Q: Which surface does this nanobody cover on its target, a C2 domain-containing protein from Basidiobolus meristosporus?
The target sequence is: MPRGTLHIFAIEGKNLKNVEFMGKSDPYLVLHLDSANKQQTDSKKDTLNPAWQQRFTFDVYEGNNELQVECLDKERTGKDELIGSISIPLNEVFSSGSEVDKWYPIQDKKGKDAGELHIALKFVQ
The starting nanobody is: QVQLQESGGGLVQAGGSLRLSCAASGRTDSIKYIGWFRKAPGKEREFVAAIDRSGGTIYYADSVKGRFAFSRDNAKNTVYLQMNSLKPEDTAVYYCVAEGVESLSPTVVDVTEYWGQGTQVTVSS

Co-folded model of the target and the binder:
Amino acid sequence: MPRGTLHIFAIEGKNLKNVEFMGKSDPYLVLHLDSANKQQTDSKKDTLNPAWQQRFTFDVYEGNNELQVECLDKERTGKDELIGSISIPLNEVFSSGSEVDKWYPIQDKKGKDAGELHIALKFVQ
Amino acid sequence: QVQLQESGGGLVQAGGSLRLSCAASGRTDSIKYIGWFRKAPGKEREFVAAIDRSGGTIYYADSVKGRFAFSRDNAKNTVYLQMNSLKPEDTAVYYCVAEGVESLSPTVVDVTEYWGQGTQVTVSS
């Protein structure tokens, strides 16, 4: 039995790291609470300030204490490129009973600033 | 780790020509793109020309098409930029730039951007 449902509004990105040599990244997000269940946004073409405005829900189980968010650059062929990521602790949204609506900084593989994501979270029991 | 060394800059009158060279060393097998960017004082980098090493496709910025010619000598790990019909607006520091790629997982890569020290090109009227 899940403890409840996490509602996620993946709103937008700002000043995302450009990983394209020529032109701009095609950013999308991959979201998960554990490695078994991943959901993703659409990619937004050729922009460092994407507006996804997509909603997701996850069932929350014991041990699901962080939301993992990876921001990737979509490639037509080959492997996608990492822009940056964040692990968002869920203790605030679990305890508050209300929506947590924030800008979250993300970091690249080397721990450097890679931009920000606008994400709203709400936990429903 | 890739090192890039530019040469061939200088002072030239409008209508003249220069040839830039960029020698790459280190882990050159990881390079996916190599080419030229330029920066004028107070401006962001501007793409000039590059090659995609996987497909051999050469790209040019619209502002230089027909005037600049990109070439390479793979045996020497060197790329060249022949700049003809130079204009005062071509005045800038020209940088050799490479994009190296490393796998993070079967589906995702990390990218690293390498820059040379730059070579000054000054076009007098």
């Amino acid at each position: 039995m899940p403890r409840g449902t996490l509602h996620i509004f993946a709103i937008e990105g700002k000043n995302l790291k450009n990983v394209e040599f020529m032109g701009k990244s095609d950013p999308y997000l991959v979201l998960h609470l554990d490695s078994a269940n991943k959901q993703q946004t659409d990619s937004k073409k050729d922009t460092l300030n994407p507006a996804w405005q997509q909603r997701f829900t996850f069932d929350v189980y014991e041990g699901n204490n962080e939301l993992q968010v990876e921001c990737l650059d979509k490639e037509r062929t080959g492997k996608d490129e990492l822009i940056g990521s964040i692990s968002i602790p869920l203790n605030e949204v679990f305890s508050s009973g209300s929506e947590v609506d924030k800008w979250y900084p993300i970091q690249d593989k080397k721990g450097k600033d890679a931009g920000e994501l606008h994400i709203a979270l709400k936990f429903v029991q | 780790q890739v090192q890039l060394q530019e040469s061939g800059g200088g002072l030239v009158q409008a209508g003249g020509s220069l040839r830039l060279s960029c020698a790459a060393s280190g882990r050159t097998d990881s390079i996916k793109y190599i080419g030229w960017f330029r920066k004028a004082p107070g401006k962001e980098r501007e793409f000039v020309a590059a090659i995609d090493r996987s497909g051999g496709t050469i790209y040019y910025a619209d502002s230089v098409k027909g005037r600049f010619a990109f070439s390479r000598d793979n045996a020497k790990n060197t790329v060249y930029l022949q700049m003809n019909s130079l204009k005062p607006e071509d005045t800038a520091v020209y940088y050799c730039v490479a994009e190296g790629v490393e796998s993070l997982s079967p589906t995702v890569v990390d990218v690293t951007e390498y820059w040379g020290q730059g070579t000054q090109v000054t076009v007098s009227s």

A: It covers two neighbouring patches. The target's Phe21 and Met22 project from a loop toward the binder's CDR1, CDR2, framework and the start of CDR3. More of CDR3 runs along the target's Asp80 to Leu82 strand, near its Leu72, Lys79, Lys109 and Lys110. Numbering is sequential along each chain, not an antibody scheme. All structures and outcomes here are computed, not measured.

Q: The first mutant has K32R and Y33I, in CDR1. Lys32 has no steady contact, while Tyr33 lies against the target's Phe21 and Met22. True or false: it binds less well than the start.

A: True, it is predicted to bind far less well. No reliable binding arrangement emerges. Losing the aromatic ring may matter, but the mutations are not separated.

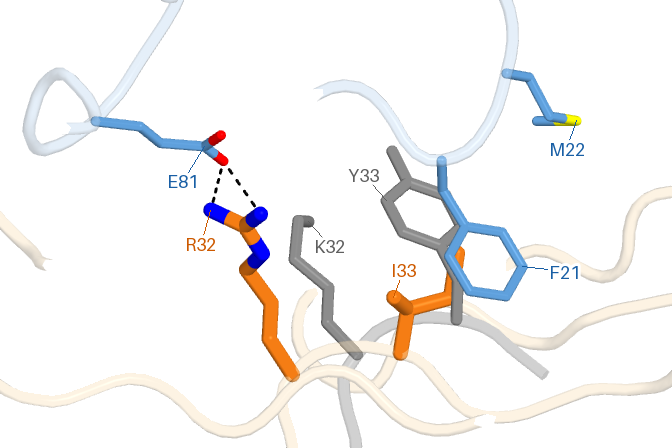
Y33I and K32R near the target's Phe21, Met22 and Glu81, with old side chains gray, new ones orange and target residues blue. Only one of the repeated predictions is pictured each time, with dashes for its possible hydrogen bonds; only those that persist from model to model count as bonds in the text.

Q: In CDR3, Glu99 touches the target's Phe21 and sits near the like-charged Glu81, while Pro106 grazes Lys79. Would E99I with P106E mature affinity?

A: No, predicted affinity erodes. Ile99 keeps the Phe21 contact without the repulsion, Glu106 still only grazes Lys79, and the binder's Phe47 reaches Phe21. These contacts don't explain the loss, though removing proline may loosen the loop.

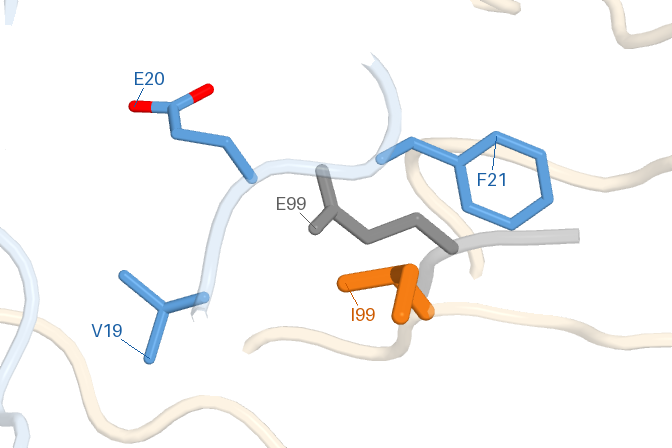
E99I beside the target's Val19, Glu20 and Phe21.

Q: CDR3's Leu104 rests against the target's Leu82 and Lys109. Does a mutant with L104W and P106A hold on more tightly?

A: Seemingly not; its predicted grip loosens greatly, with no dependable placement on the target. Tryptophan may be too bulky here, or the loop may need its proline.

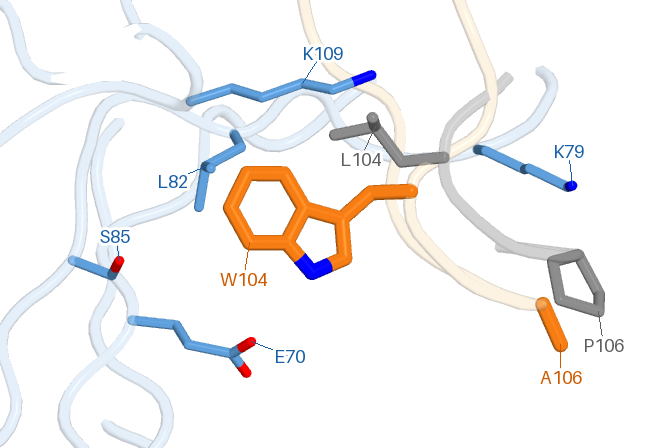
L104W and P106A near the target's Lys79, Leu82 and Lys109.

Q: True or false: Y33V alone, replacing the ring that meets the target's Phe21 and Met22, weakens binding.

A: True, predicted binding is far weaker, and the complex becomes uncertain. In this background, a small branched side chain probably cannot replace the ring's broad hydrophobic contact.

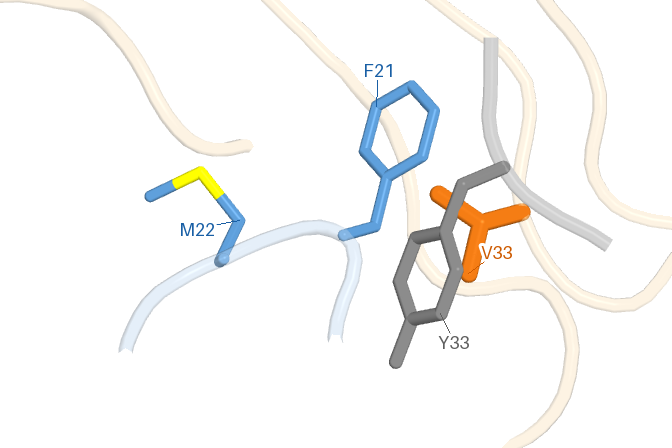
Y33V beside the target's Phe21 and Met22.

Q: CDR3's Ser103 hydrogen-bonds to the target's Lys79, as does Ser105 through a backbone bond. Would S103D with S105L mature affinity?

A: No, predicted affinity erodes sharply, and no convincing complex forms. Aspartate might seem suited to a lysine partner, but either mutation could disturb the turn these small residues make.

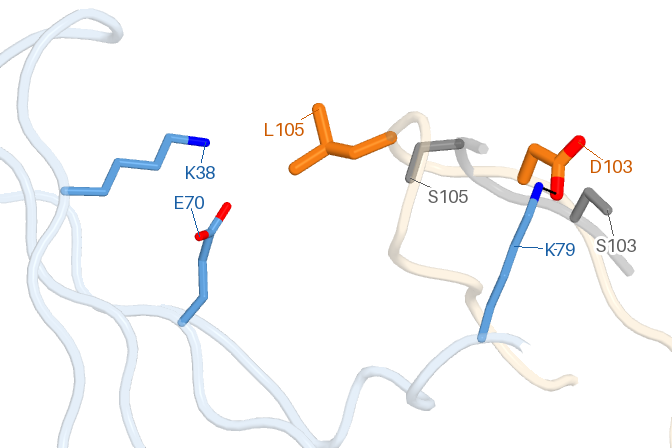
S103D and S105L near the target's Lys38, Glu70 and Lys79.

Q: CDR1's Ser30 has no steady contact. CDR3's Val109 touches the target's Lys79 and Glu81, and its backbone pairs with Asp80 and Leu82. Does S30N with V109A grip more tightly?

A: Seemingly yes, by prediction, and this becomes the working design. Asn30 makes no steady contact either. Ala109 keeps the backbone bonds and Lys79 contact but leaves Glu81. The binder's Val108 also loses Leu82, and its Asp110 loses a salt bridge to Lys110. A smaller side chain may let the backbones pair more comfortably, though Asn30 could contribute.

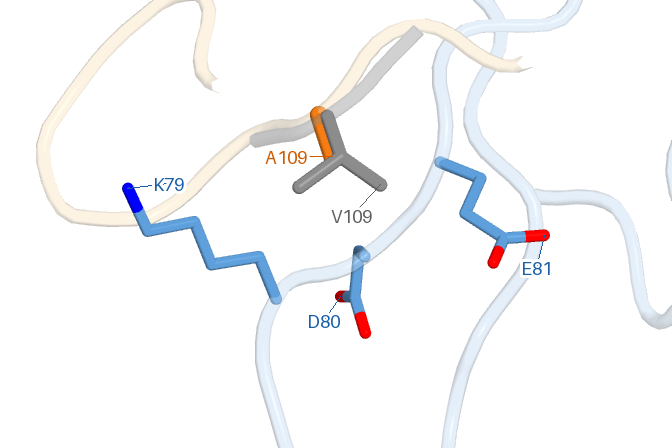
V109A beside the target's Lys79, Asp80 and Glu81.

Q: Lys32 still has no steady partner. True or false: with K32R alone, the mutant binds less well than the working design.

A: True, predicted binding weakens. Arg32 forms a salt bridge with the target's Glu81, so the contacts don't explain the decline. An added charge pair does not guarantee a gain.

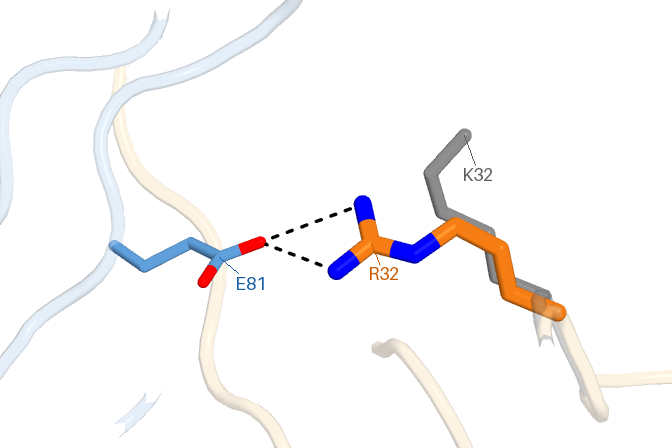
K32R beside the target's Glu81.

Q: CDR2's Tyr59 lies against the target's Met22, and CDR3's Asp110 against Lys109. Would Y59F with D110S mature affinity?

A: No, predicted affinity falls steeply, although both contacts persist. Removing a negative charge near the target's Lys109 and Lys110 is a plausible cause, but the lost tyrosine hydroxyl cannot be excluded.

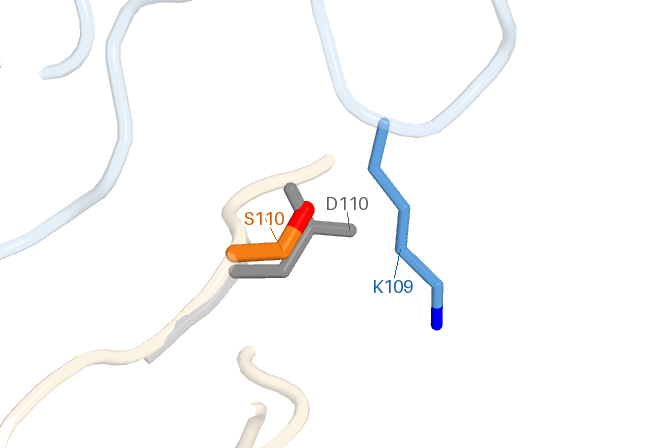
D110S beside the target's Lys109.

Q: CDR3's Glu113 only brushes the target's Glu20 and Phe21. Does the E113F mutant hold on more tightly?

A: Seemingly yes; its predicted grip tightens, and E113F joins the working design. Phe113 settles against the target's Val19, Glu20 and Phe21. The binder's Lys32 now forms a salt bridge with Glu81, Phe47 reaches Phe21, and Glu99 hydrogen-bonds to the Phe21 backbone. The ring probably helps by covering hydrophobic surface while removing an acid near Glu20.

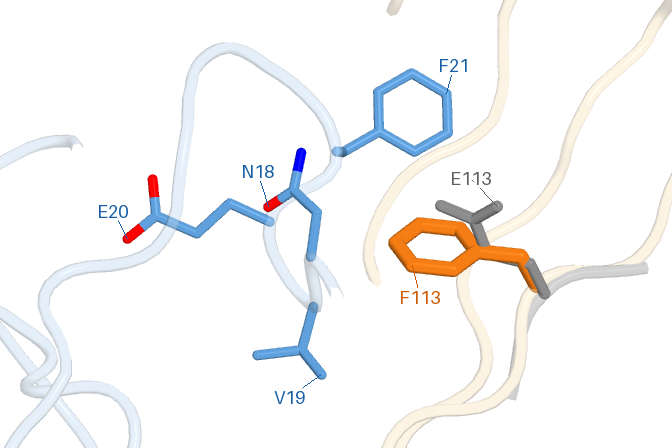
E113F beside the target's Asn18, Val19, Glu20 and Phe21.

Q: The binder's Leu104 meets the target's Leu82 and Lys109, and Val108, also in CDR3, meets Leu72 and Leu82. True or false: L104Q with V108Q weakens binding.

A: True, predicted binding is much weaker, with no trustworthy fit. Polar amides probably make poor partners for the target's leucines, though either mutation could dominate.

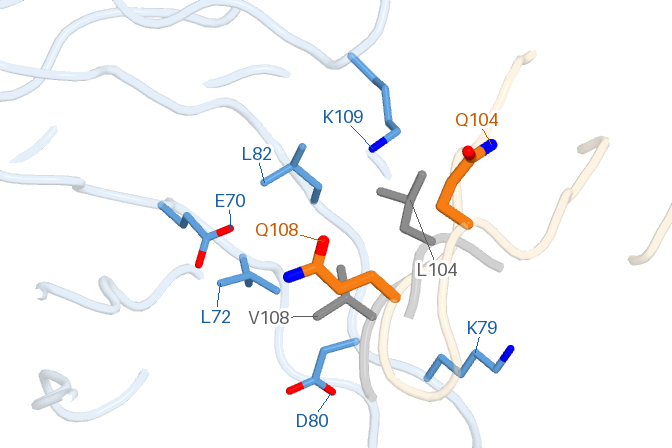
L104Q and V108Q near the target's Leu72, Leu82 and Lys109.

Q: The binder's Tyr59 touches the target's Met22, and CDR3's Val111 touches Glu81. Would Y59E with V111M mature affinity?

A: No, predicted affinity erodes heavily. Glu59 stays against Met22 and Met111 adds Val19, but the binder's Glu99 loses its hydrogen bond to Phe21 and Phe113 loses Glu20. The longer methionine may displace its neighbours, or a charge may suit Met22 poorly.

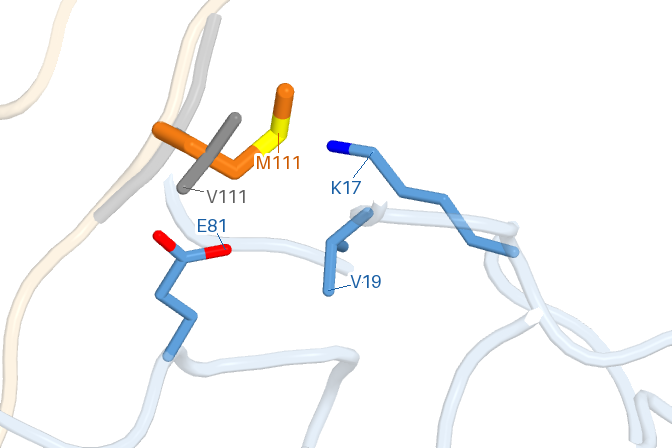
V111M beside the target's Lys17, Val19 and Glu81.

Q: Now that Lys32 pairs with the target's Glu81, does the K32R mutant hold on more tightly?

A: Seemingly not; its predicted grip stays similar. Arg32 keeps the salt bridge, and the binder's Glu99 is no longer close to Glu81. Either positive residue appears to serve in this background, and lysine stays.

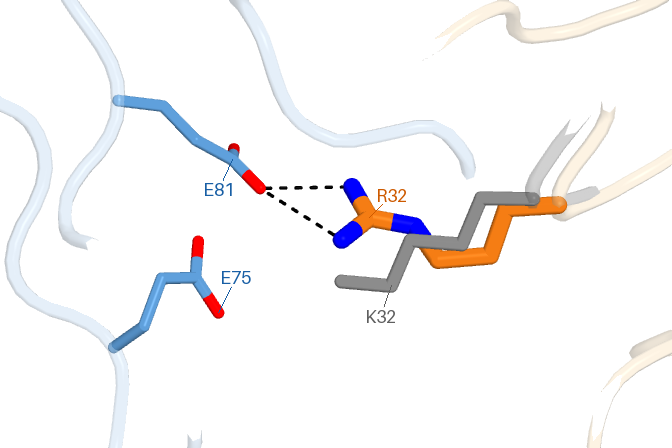
K32R near the target's Glu75 and Glu81.

Q: The binder's Tyr59 contacts the target's Met22, and Ser103 hydrogen-bonds to Lys79. True or false: Y59H with S103T weakens binding.

A: False; it is predicted to bind about as well, and neither mutation is kept. His59 still meets Met22. Thr103 touches Lys79 without the hydrogen bond, and Ser105 loses its bond too. Those bonds thus look dispensable, and another polar ring seems acceptable at 59.

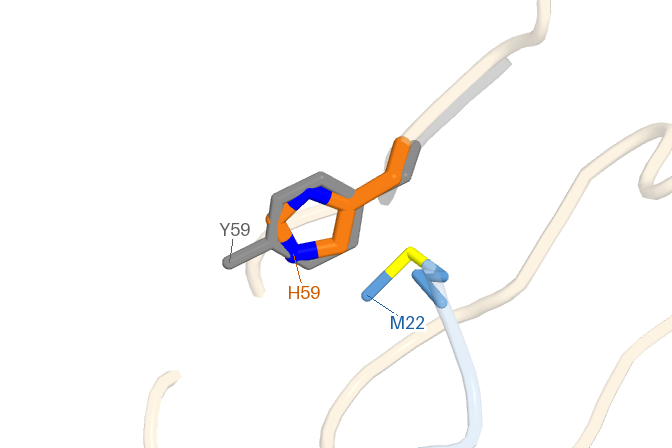
Y59H beside the target's Met22.

Q: CDR1's Gly35 lies just within reach of the target's Phe21, and CDR3's Thr107 pairs its backbone with Asp80. Would G35D with T107L mature affinity?

A: No, predicted affinity drops drastically, and the binder finds no clear position. Aspartate may put charge and bulk where Phe21 needs room, although Leu107 could also upset the backbone pairing.

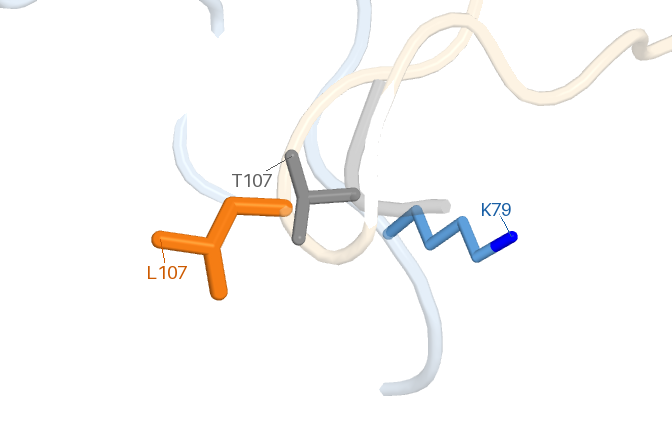
T107L near the target's Lys79.

Q: Ala109 touches the target's Lys79 and shares backbone bonds with Asp80 and Leu82. Does the A109I mutant hold on more tightly?

A: Seemingly not; its predicted grip loosens. Ile109 keeps those contacts and adds Glu81, but the binder's Lys32 loses its salt bridge to Glu81, and Ser105 its bond to Lys79. Together with the earlier valine result, this suggests that branched bulk crowds the site.

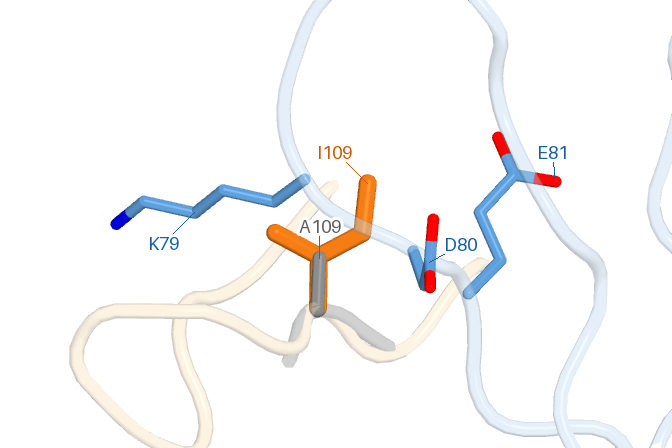
A109I beside the target's Lys79, Asp80 and Glu81.

Q: Tyr33 lies against the target's Phe21 and Met22, while CDR3's Gly100 has no steady contact. True or false: Y33I with G100W weakens binding.

A: False; it is predicted to bind better, and both enter the working design. Ile33 retains only Phe21, and Trp100 has no steady target contact, so the contacts don't explain the gain. Y33I fared very poorly alongside K32R in the starting design. Perhaps Phe113 now makes the tyrosine less necessary, or Trp100 supports the loops, but neither mutation can be credited alone.

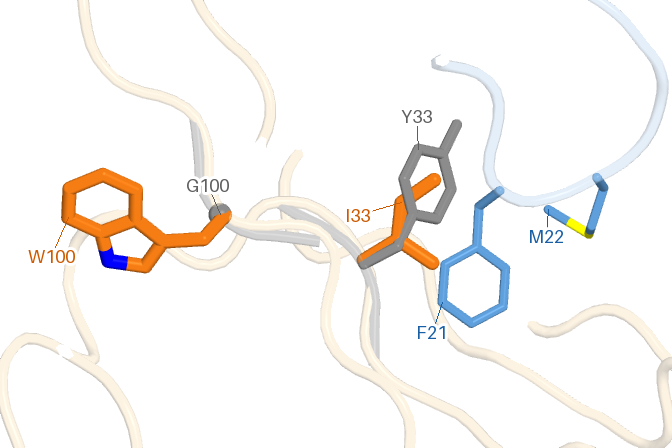
Y33I and G100W near the target's Phe21 and Met22.

Q: The binder's Leu104 contacts the target's Leu82 and Lys109, and Thr107 pairs with Asp80. Would L104M with T107S mature affinity?

A: No, predicted affinity stays about flat, and the working design stands. Met104 keeps both contacts, and Ser107 keeps the backbone bond. These conservative swaps seem to preserve what each site needs.

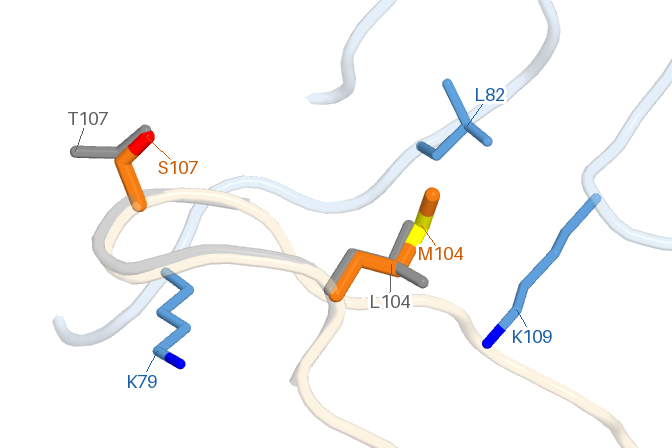
L104M and T107S near the target's Lys79, Leu82 and Lys109.

Q: Which design comes out best overall?

A: The one carrying S30N, Y33I, G100W, V109A and E113F. It is predicted to bind far better than the start, with a confidently modelled interface.
Its sequence is: QVQLQESGGGLVQAGGSLRLSCAASGRTDNIKIIGWFRKAPGKEREFVAAIDRSGGTIYYADSVKGRFAFSRDNAKNTVYLQMNSLKPEDTAVYYCVAEWVESLSPTVADVTFYWGQGTQVTVSS

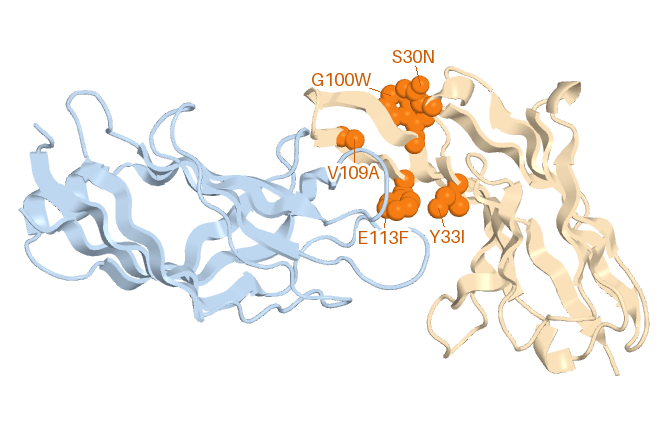
The whole final complex, with the target pale blue, the binder pale orange and side chains that differ from the start as orange spheres.

Q: What does this target want from a binder?

A: The predictions favor a largely hydrophobic cradle for the target's Phe21, built from the binder's Ile33, Phe37, Phe47, Ala50, Val97 and Phe113, with Glu99 bonding to the Phe21 backbone. Phe113 is the clearest single gain. Isoleucine at 33 is favored only alongside Trp100 and the earlier gains. Tyrosine or histidine at 59 suits the target's Met22.

Along the target's Asp80 to Leu82 strand, they favor backbone pairing through binder positions 107 and 109, with threonine or serine at 107 and a small alanine at 109. Moderately sized hydrophobic residues at 104 and 108 cover the target's leucines. A positive residue at 32 complements the target's Glu75 and Glu81, and Asp110 seems worth keeping near its lysines.

They disfavor branched bulk at 109 and valine at 33 in the starting background. Evidence from paired mutations, which is less certain, also argues against acids at 35 and 59, glutamine at 104 and 108, larger residues at 104, 105, 107 and 111, and replacing Pro106.